The target is NIF3, the bacterial NGG1p interacting factor: MYKIYFFVPETHVENVKNAMFANGAGQIGNYSCCAWQTIGEGQFMPLKSSNPFIGEQNKLEKVPEYKVEMLCSEQNIHEVIKALKTSHPYEEPAFEVVRLENF

The starting binder is a nanobody, numbered sequentially along its chain: QVQLQESGGGLVQPGGSLRLSCAASGSISNIKSMGWYRQDPGKGRELVALIFSNGDTYYAGSVKGRFTISRDNAKNTVYLEMSSLKPEDTAVYYCNAYQIIGKYSGKNFWGQGTQVTVSS

Modelled complex:
């Protein structure tokens, strides 16, 4: 059993969650669409300019975004991560996968 | 800046159809997605539909099969074709654009909203 958490802007939290659920994430016993989320503030500072550049190099940026957590079986993890990446507005979504212990 | 201009709202009977339009202007490079959100009085905004720059679409379950989102790249305009309208579709509809700033960030831009009312 894995736990996935990722970060997403508010405008895309529902479509990303639903893409992951459709591939088997968030299934816990007789419940589906199981997730937890919280609004927070992400931050980053671009160190290199891209051309064309839309942000400001060496300026700290702060953006509201959601942290979302859900469980996923080993059987479904690869398709769920693919769904996360294809539905997410970022080119490289921030996410982590943690293996859970049984107790 | 991205500016969004909505149009096409109005009053319609149950079972009827409407077409919403959202024209984007200003600094419109690197838009990753455009979409429609709706808001009932006293509630938060609900995602209705998205269209991504690669053409992929998303629909909320409550509108899937009844609503169609599309884009005309020549006009920088996104459309929402709404059919089989129900009273529960009554809301202010907002256009949204998500513009990429870098690999890990972007900005949301919103239109002013257009009222859709479904009643007899």
């Amino acid at each position: 059993m894995y736990k996935i958490y990722f970060f997403v802007p508010e405008t895309h939290v529902e479509n990303v969650k639903n893409a992951m659920f459709a591939n088997g994430a968030g299934q816990i016993g007789n419940y589906s669409c199981c997730a937890w989320q919280t609004i927070g503030e992400g931050q980053f500072m671009p160190l290199k300019s891209s051309n064309p550049f839309i942000g400001e190099q060496n300026k700290l940026e702060k953006v509201p975004e959601y942290k979302v957590e859900m469980l996923c079986s080993e059987q479904n993890i690869h398709e769920v991560i693919k769904a996360l990446k294809t539905s997410h507005p970022y080119e490289e979504p921030a996410f982590e996968v943690v293996r859970l212990e049984n107790f | 800046q991205v500016q969004l201009q909505e149009s096409g709202g109005g009053l319609v009977q149950p079972g009827g159809s409407l077409r919403l339009s959202c024209a984007a202007s200003g600094s419109i490079s690197n838009i990753k997605s455009m979409g429609w959100y709706r808001q009932d009085p006293g509630k938060g905004r609900e995602l209705v539909a998205l269209i991504f720059s690669n053409g992929d679409t998303y629909y909320a379950g409550s509108v899937k099969g009844r609503f169609t989102i599309s884009r005309d790249n020549a006009k920088n305009t996104v459309y929402l074709e709404m059919s089989s309208l129900k009273p529960e579709d009554t809301a202010v509809y907002y256009c949204n654009a998500y513009q990429i700033i870098g690999k890990y960030s972007g900005k949301n831009f919103w239109g002013q909203g257009t009222q859709v009312t479904v009643s007899s």

Every structure and every change in binding described here comes from prediction, not measurement.

The first mutant, S33R+L50G, is expected to bind far more weakly than the starting design, our initial baseline. In the binder, S33 of CDR1 hydrogen-bonds to the target's H12, while L50 of CDR2 rests against H12 and N15. The mutant has no reliable binding pose. Arginine may crowd the histidine, and glycine removes a packing side chain, but either substitution could be responsible.

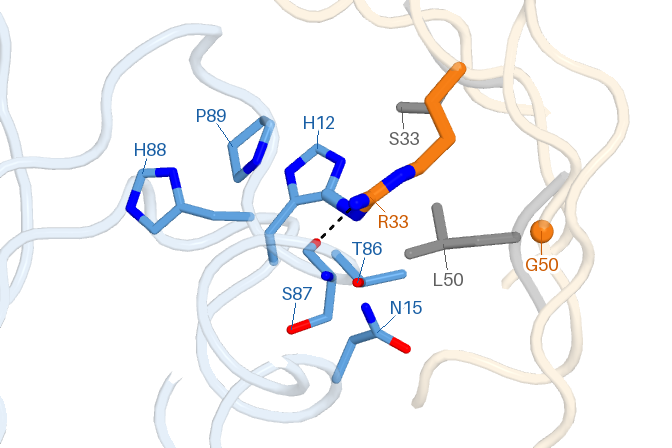
S33R+L50G near the target's H12 and N15, with old side chains in gray, new ones in orange and target residues in blue. These views use one predicted model apiece and draw its polar contacts as dashes; the text counts only contacts that most of the models share.

N108H is probably a much worse binder. The CDR3 asparagine it replaces both hydrogen-bonds to the target's T11 and packs against it. With histidine there, the nanobody finds no convincing placement, perhaps because a rigid ring cannot fit where the small amide did.

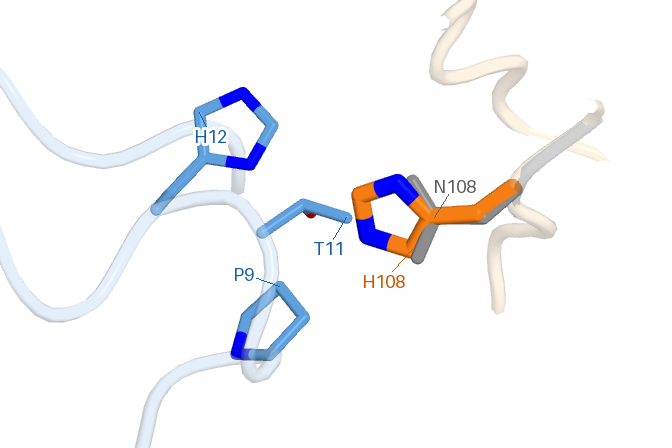
N108H laid onto the earlier design's pose, beside the target's P9, T11 and H12.

Modelling G102S+N108D suggests better binding, so this CDR3 pair enters the baseline. Aspartate is nearly the same shape as asparagine and keeps both interactions with the target's T11. S102 grazes the target's F44 and F53, where glycine had no steady contact.

The binder's Y104 stops packing on the target's E92, but the target's Y90 gains packing from I100 and hydrogen bonds from Y98 and the G106 backbone. That closer embrace may explain the gain, though neither substitution can be credited alone.

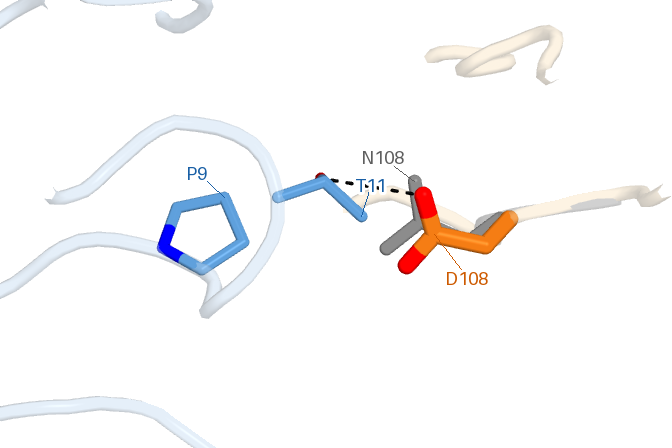
N108D beside the target's P9 and T11.

The predicted effect of Y58Q is unfavorable. This CDR2 tyrosine lies against the target's N15 and hydrogen-bonds to N18, whereas glutamine only brushes T11, E14 and N15. The pose shifts, and despite some new contacts, the binder's S33 loses its bond to H12 and the framework's Y37 lets go of T11. The ring seems to help hold the nanobody in position.

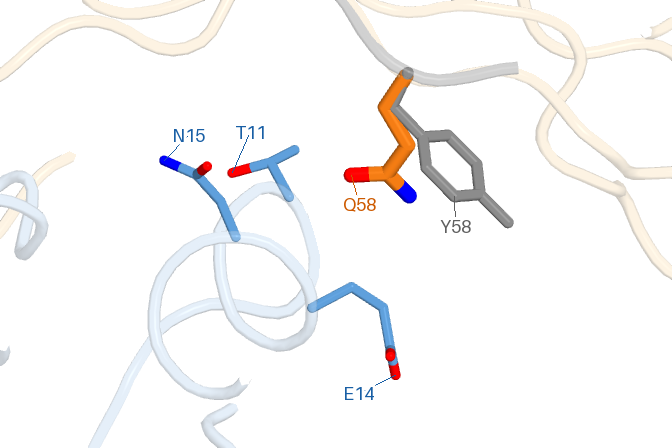
Y58Q with the target's T11, E14 and N15, the old binder laid onto the new pose.

I101L+S105T, both in CDR3, yields a looser binder in the model. Like isoleucine, L101 packs on the target's I54 and forms backbone hydrogen bonds with F53 and I54. Like serine, T105 sits against the target's F44. These unchanged contacts do not explain the decline.

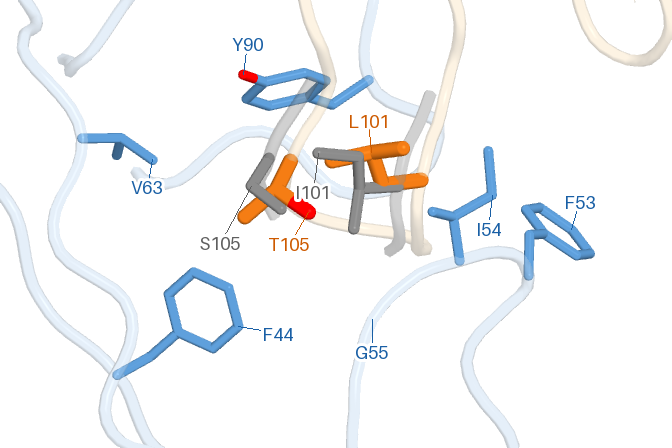
I101L+S105T near the target's F44, F53 and I54.

According to the prediction, I100M binds about as well as the baseline, which stays as it is. Methionine, another hydrophobic residue, takes over this CDR3 isoleucine's packing on the target's F53 and Y90. The binder's N30 gains a contact with F53 and its G106 loses the bond to Y90, with no clear net effect.

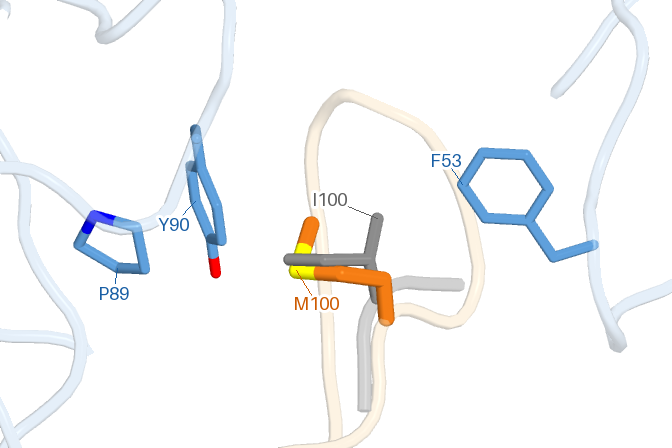
I100M with the target's F53, P89 and Y90.

With I101L+D108E, binding is expected to fall sharply. L101 still packs on the target's I54 but keeps a backbone bond only to F53. E108, one carbon longer than aspartate, gives up the hold on the target's T11 and brings its negative charge close to the target's E10. The binder's S33 and Y37 also lose H12 and T11, although a few contacts form elsewhere. Overreach and repulsion at 108 are plausible causes, but the leucine may contribute.

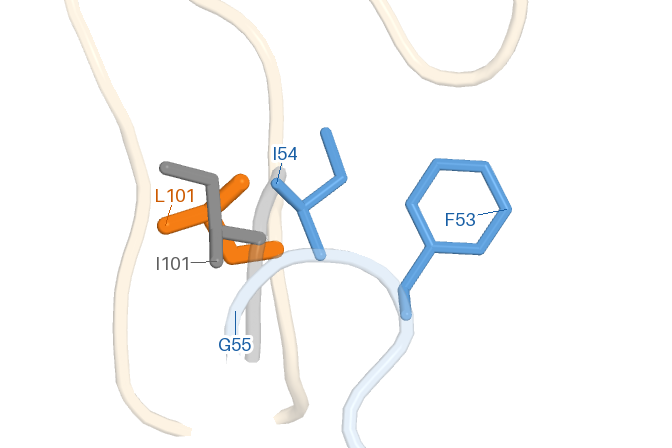
I101L beside the target's F53, I54 and G55.

Y98F is probably a better binder, and it is carried forward. This CDR3 ring nestles among the target's P9, H12, P89 and Y90. Phenylalanine keeps all of that packing and drops only the hydrogen bond to Y90. Burying a hydroxyl means stripping away its water, and among prolines and aromatic rings, the bond may not have repaid that cost.

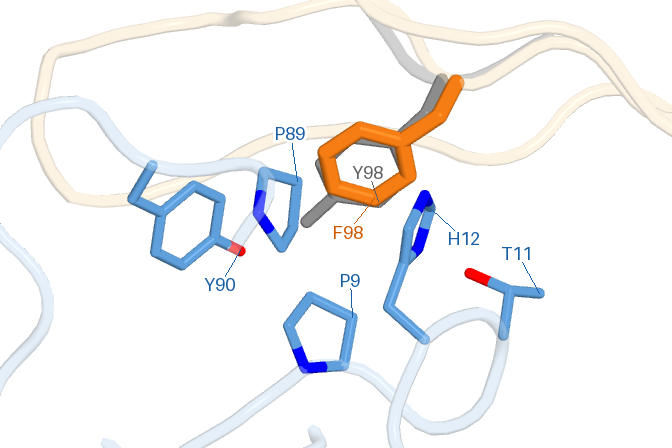
Y98F among the target's P9, H12, P89 and Y90.

The calculation for S33T suggests stronger binding, and it too joins the baseline. Threonine preserves the hydrogen bond to the target's H12, while the binder's F52 moves its packing from H12 to the target's S87. The added methyl group may steady the hydroxyl at little cost in space, though the contacts alone do not establish why it helps.

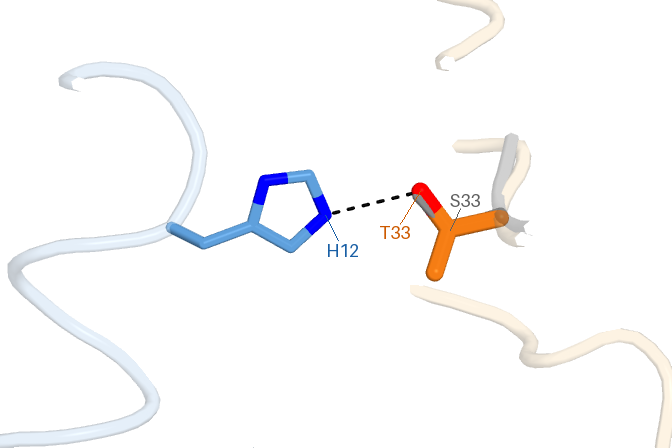
S33T beside the target's H12.

For T33H, the computed effect is strongly unfavorable. Histidine still hydrogen-bonds to the target's H12 and even packs against it, but the nanobody shifts. Its Y37 loses the bond to the target's T11 backbone, and its framework L47 leaves N15. K32 trades packing on P89 for a bond to that residue's backbone, and new contacts form with I54. The larger ring apparently fits only by disturbing the wider interface.

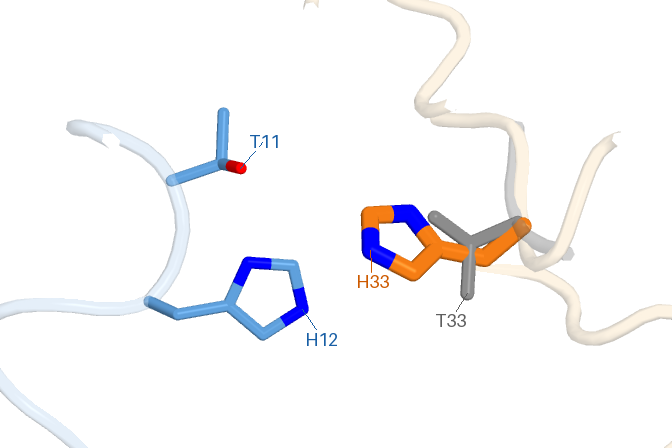
T33H with the target's T11 and H12, the old binder laid onto the new pose.

K103E gives a binder predicted to be roughly equivalent to the baseline, and it is not kept. The CDR3 lysine forms a salt bridge with the target's E92, while glutamate only skims Y90 and E92. Since even reversing the charge matters so little, the bridge probably contributes little, as is common for ion pairs exposed to water.

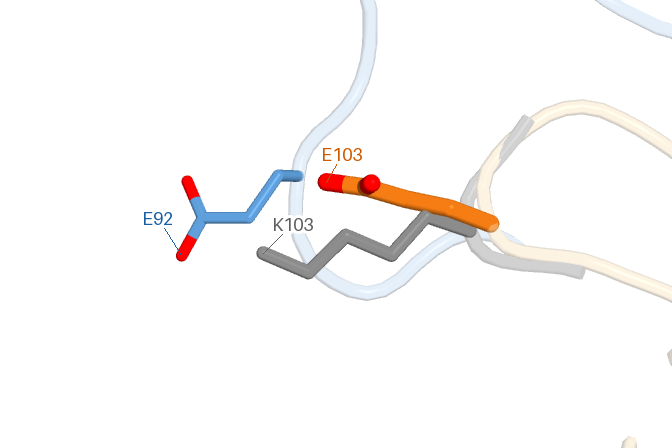
K103E beside the target's E92.

In the prediction, S102N binds no differently from the baseline, so serine stays. The longer asparagine turns a glancing touch on the target's F44 into real packing. A polar amide against a hydrophobic ring may simply have little to offer.

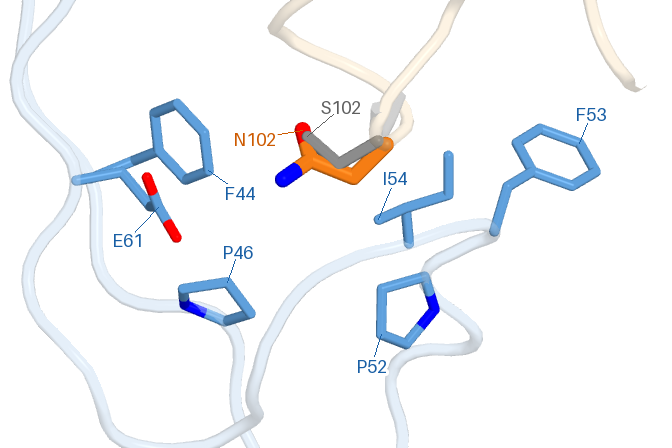
S102N near the target's F44, F53 and I54.

Once S105G is introduced, binding is expected to decrease. Serine packs on the target's F44, but glycine merely brushes Y90. The loss spreads along the binder's CDR3: Y104 also leaves F44, and I100 and G106 both lose their hold on Y90. Glycine's flexibility may loosen a loop that serine helps to shape.

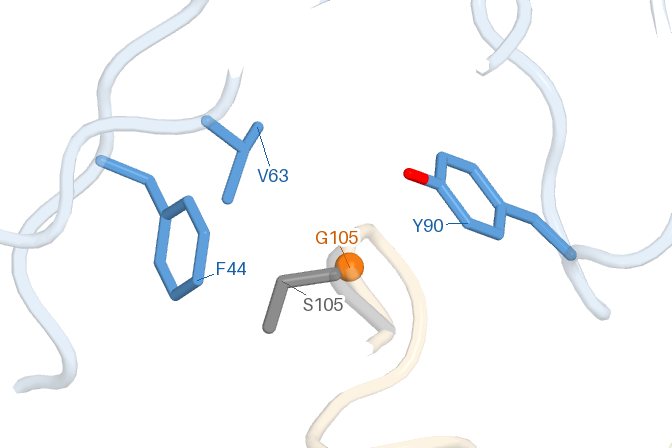
S105G with the target's F44, V63 and Y90.

N96T, at the base of CDR3, is probably a far weaker binder. Asparagine hardly touches the target's T11, whereas threonine packs against it, and the binder's T33 adds packing on H12. These gains do not account for the drop, a reminder that more contact need not mean better binding.

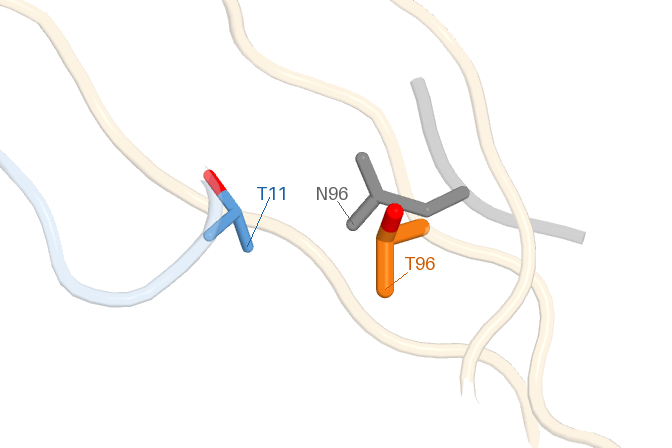
N96T beside the target's T11.

Modelling F52V+Y58R in CDR2 points to poorer binding. The smaller valine loses phenylalanine's contact with the target's S87. Arginine still lies against the target's N15 but lacks tyrosine's hydrogen bond to N18, and the binder's L47 and L50 both come away from N15. The costs cannot be separated, although Y58Q also lost the N18 bond and fared worse.

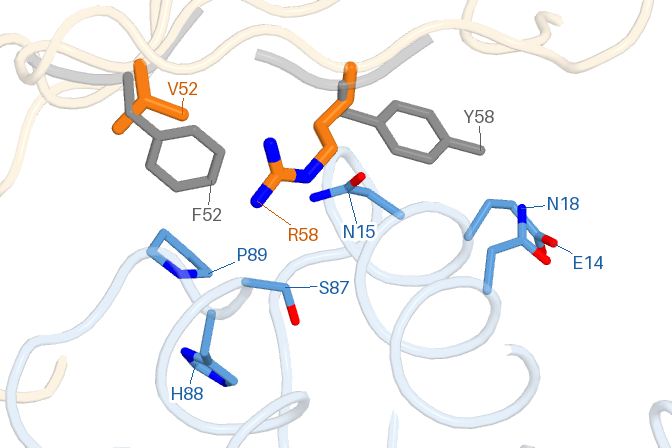
F52V+Y58R near the target's N15, N18 and S87.

The predicted effect of I101L+Y104K is about neutral, leaving the baseline unchanged. L101 slips off the target's I54 and only grazes P52 and F53. At 104, tyrosine's packing on the target's F44 gives way to lysine's on the oppositely charged E92. The binder's K103 adds packing on E91 and backbone bonds to E91 and E92, so the loop may be exchanging one foothold for another.

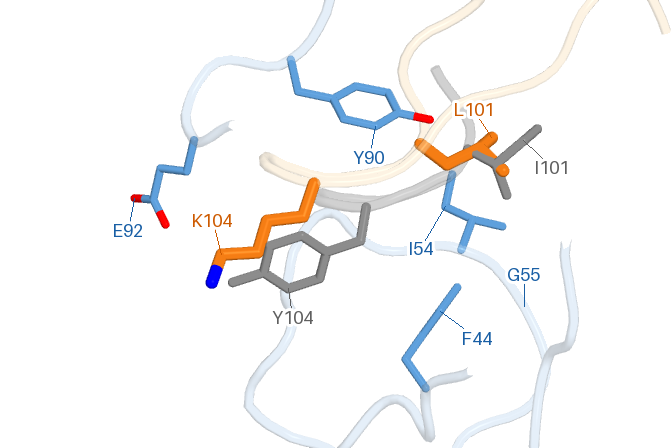
I101L+Y104K with the target's F44, I54 and E92.

N30L yields a binder modelled as comparable to the baseline, and it is set aside. This CDR1 asparagine has no steady target contact, and leucine only just reaches the target's I54. The position seems too peripheral for a hydrophobic side chain to bury much surface.

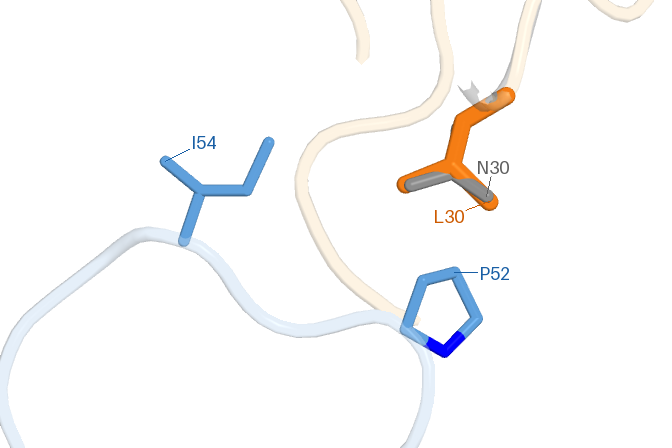
N30L near the target's P52 and I54.

According to the prediction, G106N binds worse than the baseline. The CDR3 glycine hydrogen-bonds to the target's Y90 through its backbone. Asparagine also bonds to Y90, as now does the backbone of the binder's Y104, so the contacts do not explain the loss. The loop may need a backbone shape that glycine adopts more easily.

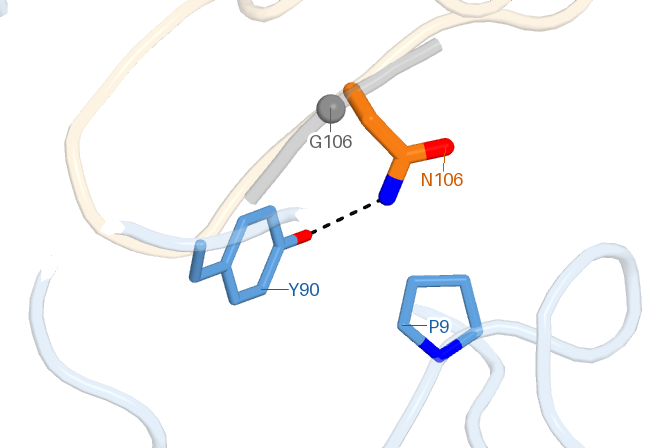
G106N with the target's P9 and Y90.

With I100Y, binding is expected to weaken. Isoleucine packs on the target's Y90, but tyrosine finds no steady partner. The binder's Y104 leaves F44 and G106 loses its bond to Y90, while K103 settles against the target's E91 and E92. Flexible methionine was tolerated here, which suggests that the trouble is the bulky, rigid ring.

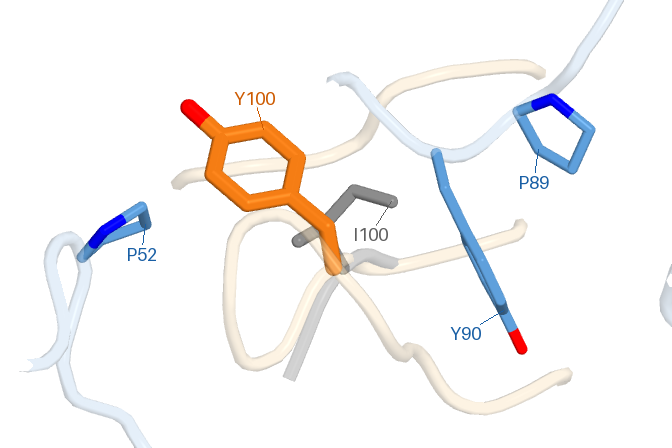
I100Y near the target's P52, P89 and Y90.

The best design overall is S33T+Y98F+G102S+N108D, predicted to bind far better than the start and with a confidently modelled interface: QVQLQESGGGLVQPGGSLRLSCAASGSISNIKTMGWYRQDPGKGRELVALIFSNGDTYYAGSVKGRFTISRDNAKNTVYLEMSSLKPEDTAVYYCNAFQIISKYSGKDFWGQGTQVTVSS

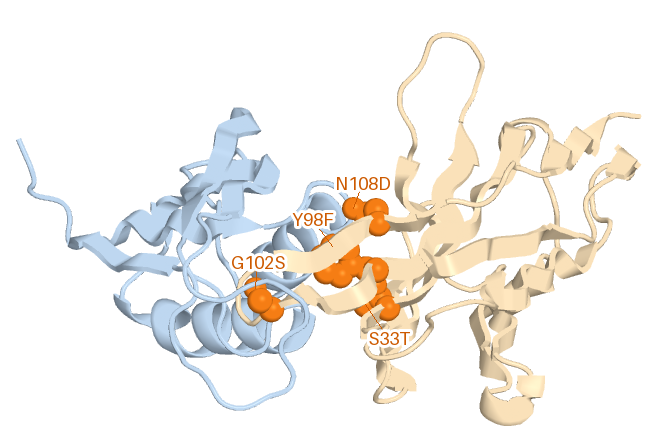
The final complex, with the target in pale blue, the binder in pale orange and the side chains that differ from the start as orange spheres.

Against this target, the predictions favor small adjustments in fit around T11, H12 and the P89 and Y90 loop. At the center, they prefer phenylalanine at binder position 98, a hydrophobic ring without the hydroxyl. The target's H12 calls for a small hydrogen-bonding residue at 33, with threonine best of those tried. T11 is best met by short aspartate or asparagine at 108, alongside the framework's Y37 and W110 and the original N96.

Around that center, the predictions favor keeping the binder's Y58 for the target's N15 and N18, with L47 and L50 packing on N15 and F52 on S87. In CDR3, they favor isoleucine or methionine at 100 and glycine at 106 against Y90, and serine at 105 against F44. I101 remains the safer partner for I54, although leucine was never tried alone. Binder positions 30, 102 and 103 look more forgiving, and the salt bridge to E92 appears dispensable.

The changes to avoid, on these predictions, are bulky side chains at 33 or 108, a negative charge reaching toward the target's E10, threonine at 96, tyrosine at 100 and glycine at 105. A new contact counts for little if the rest of the nanobody has to give up its hold to make it.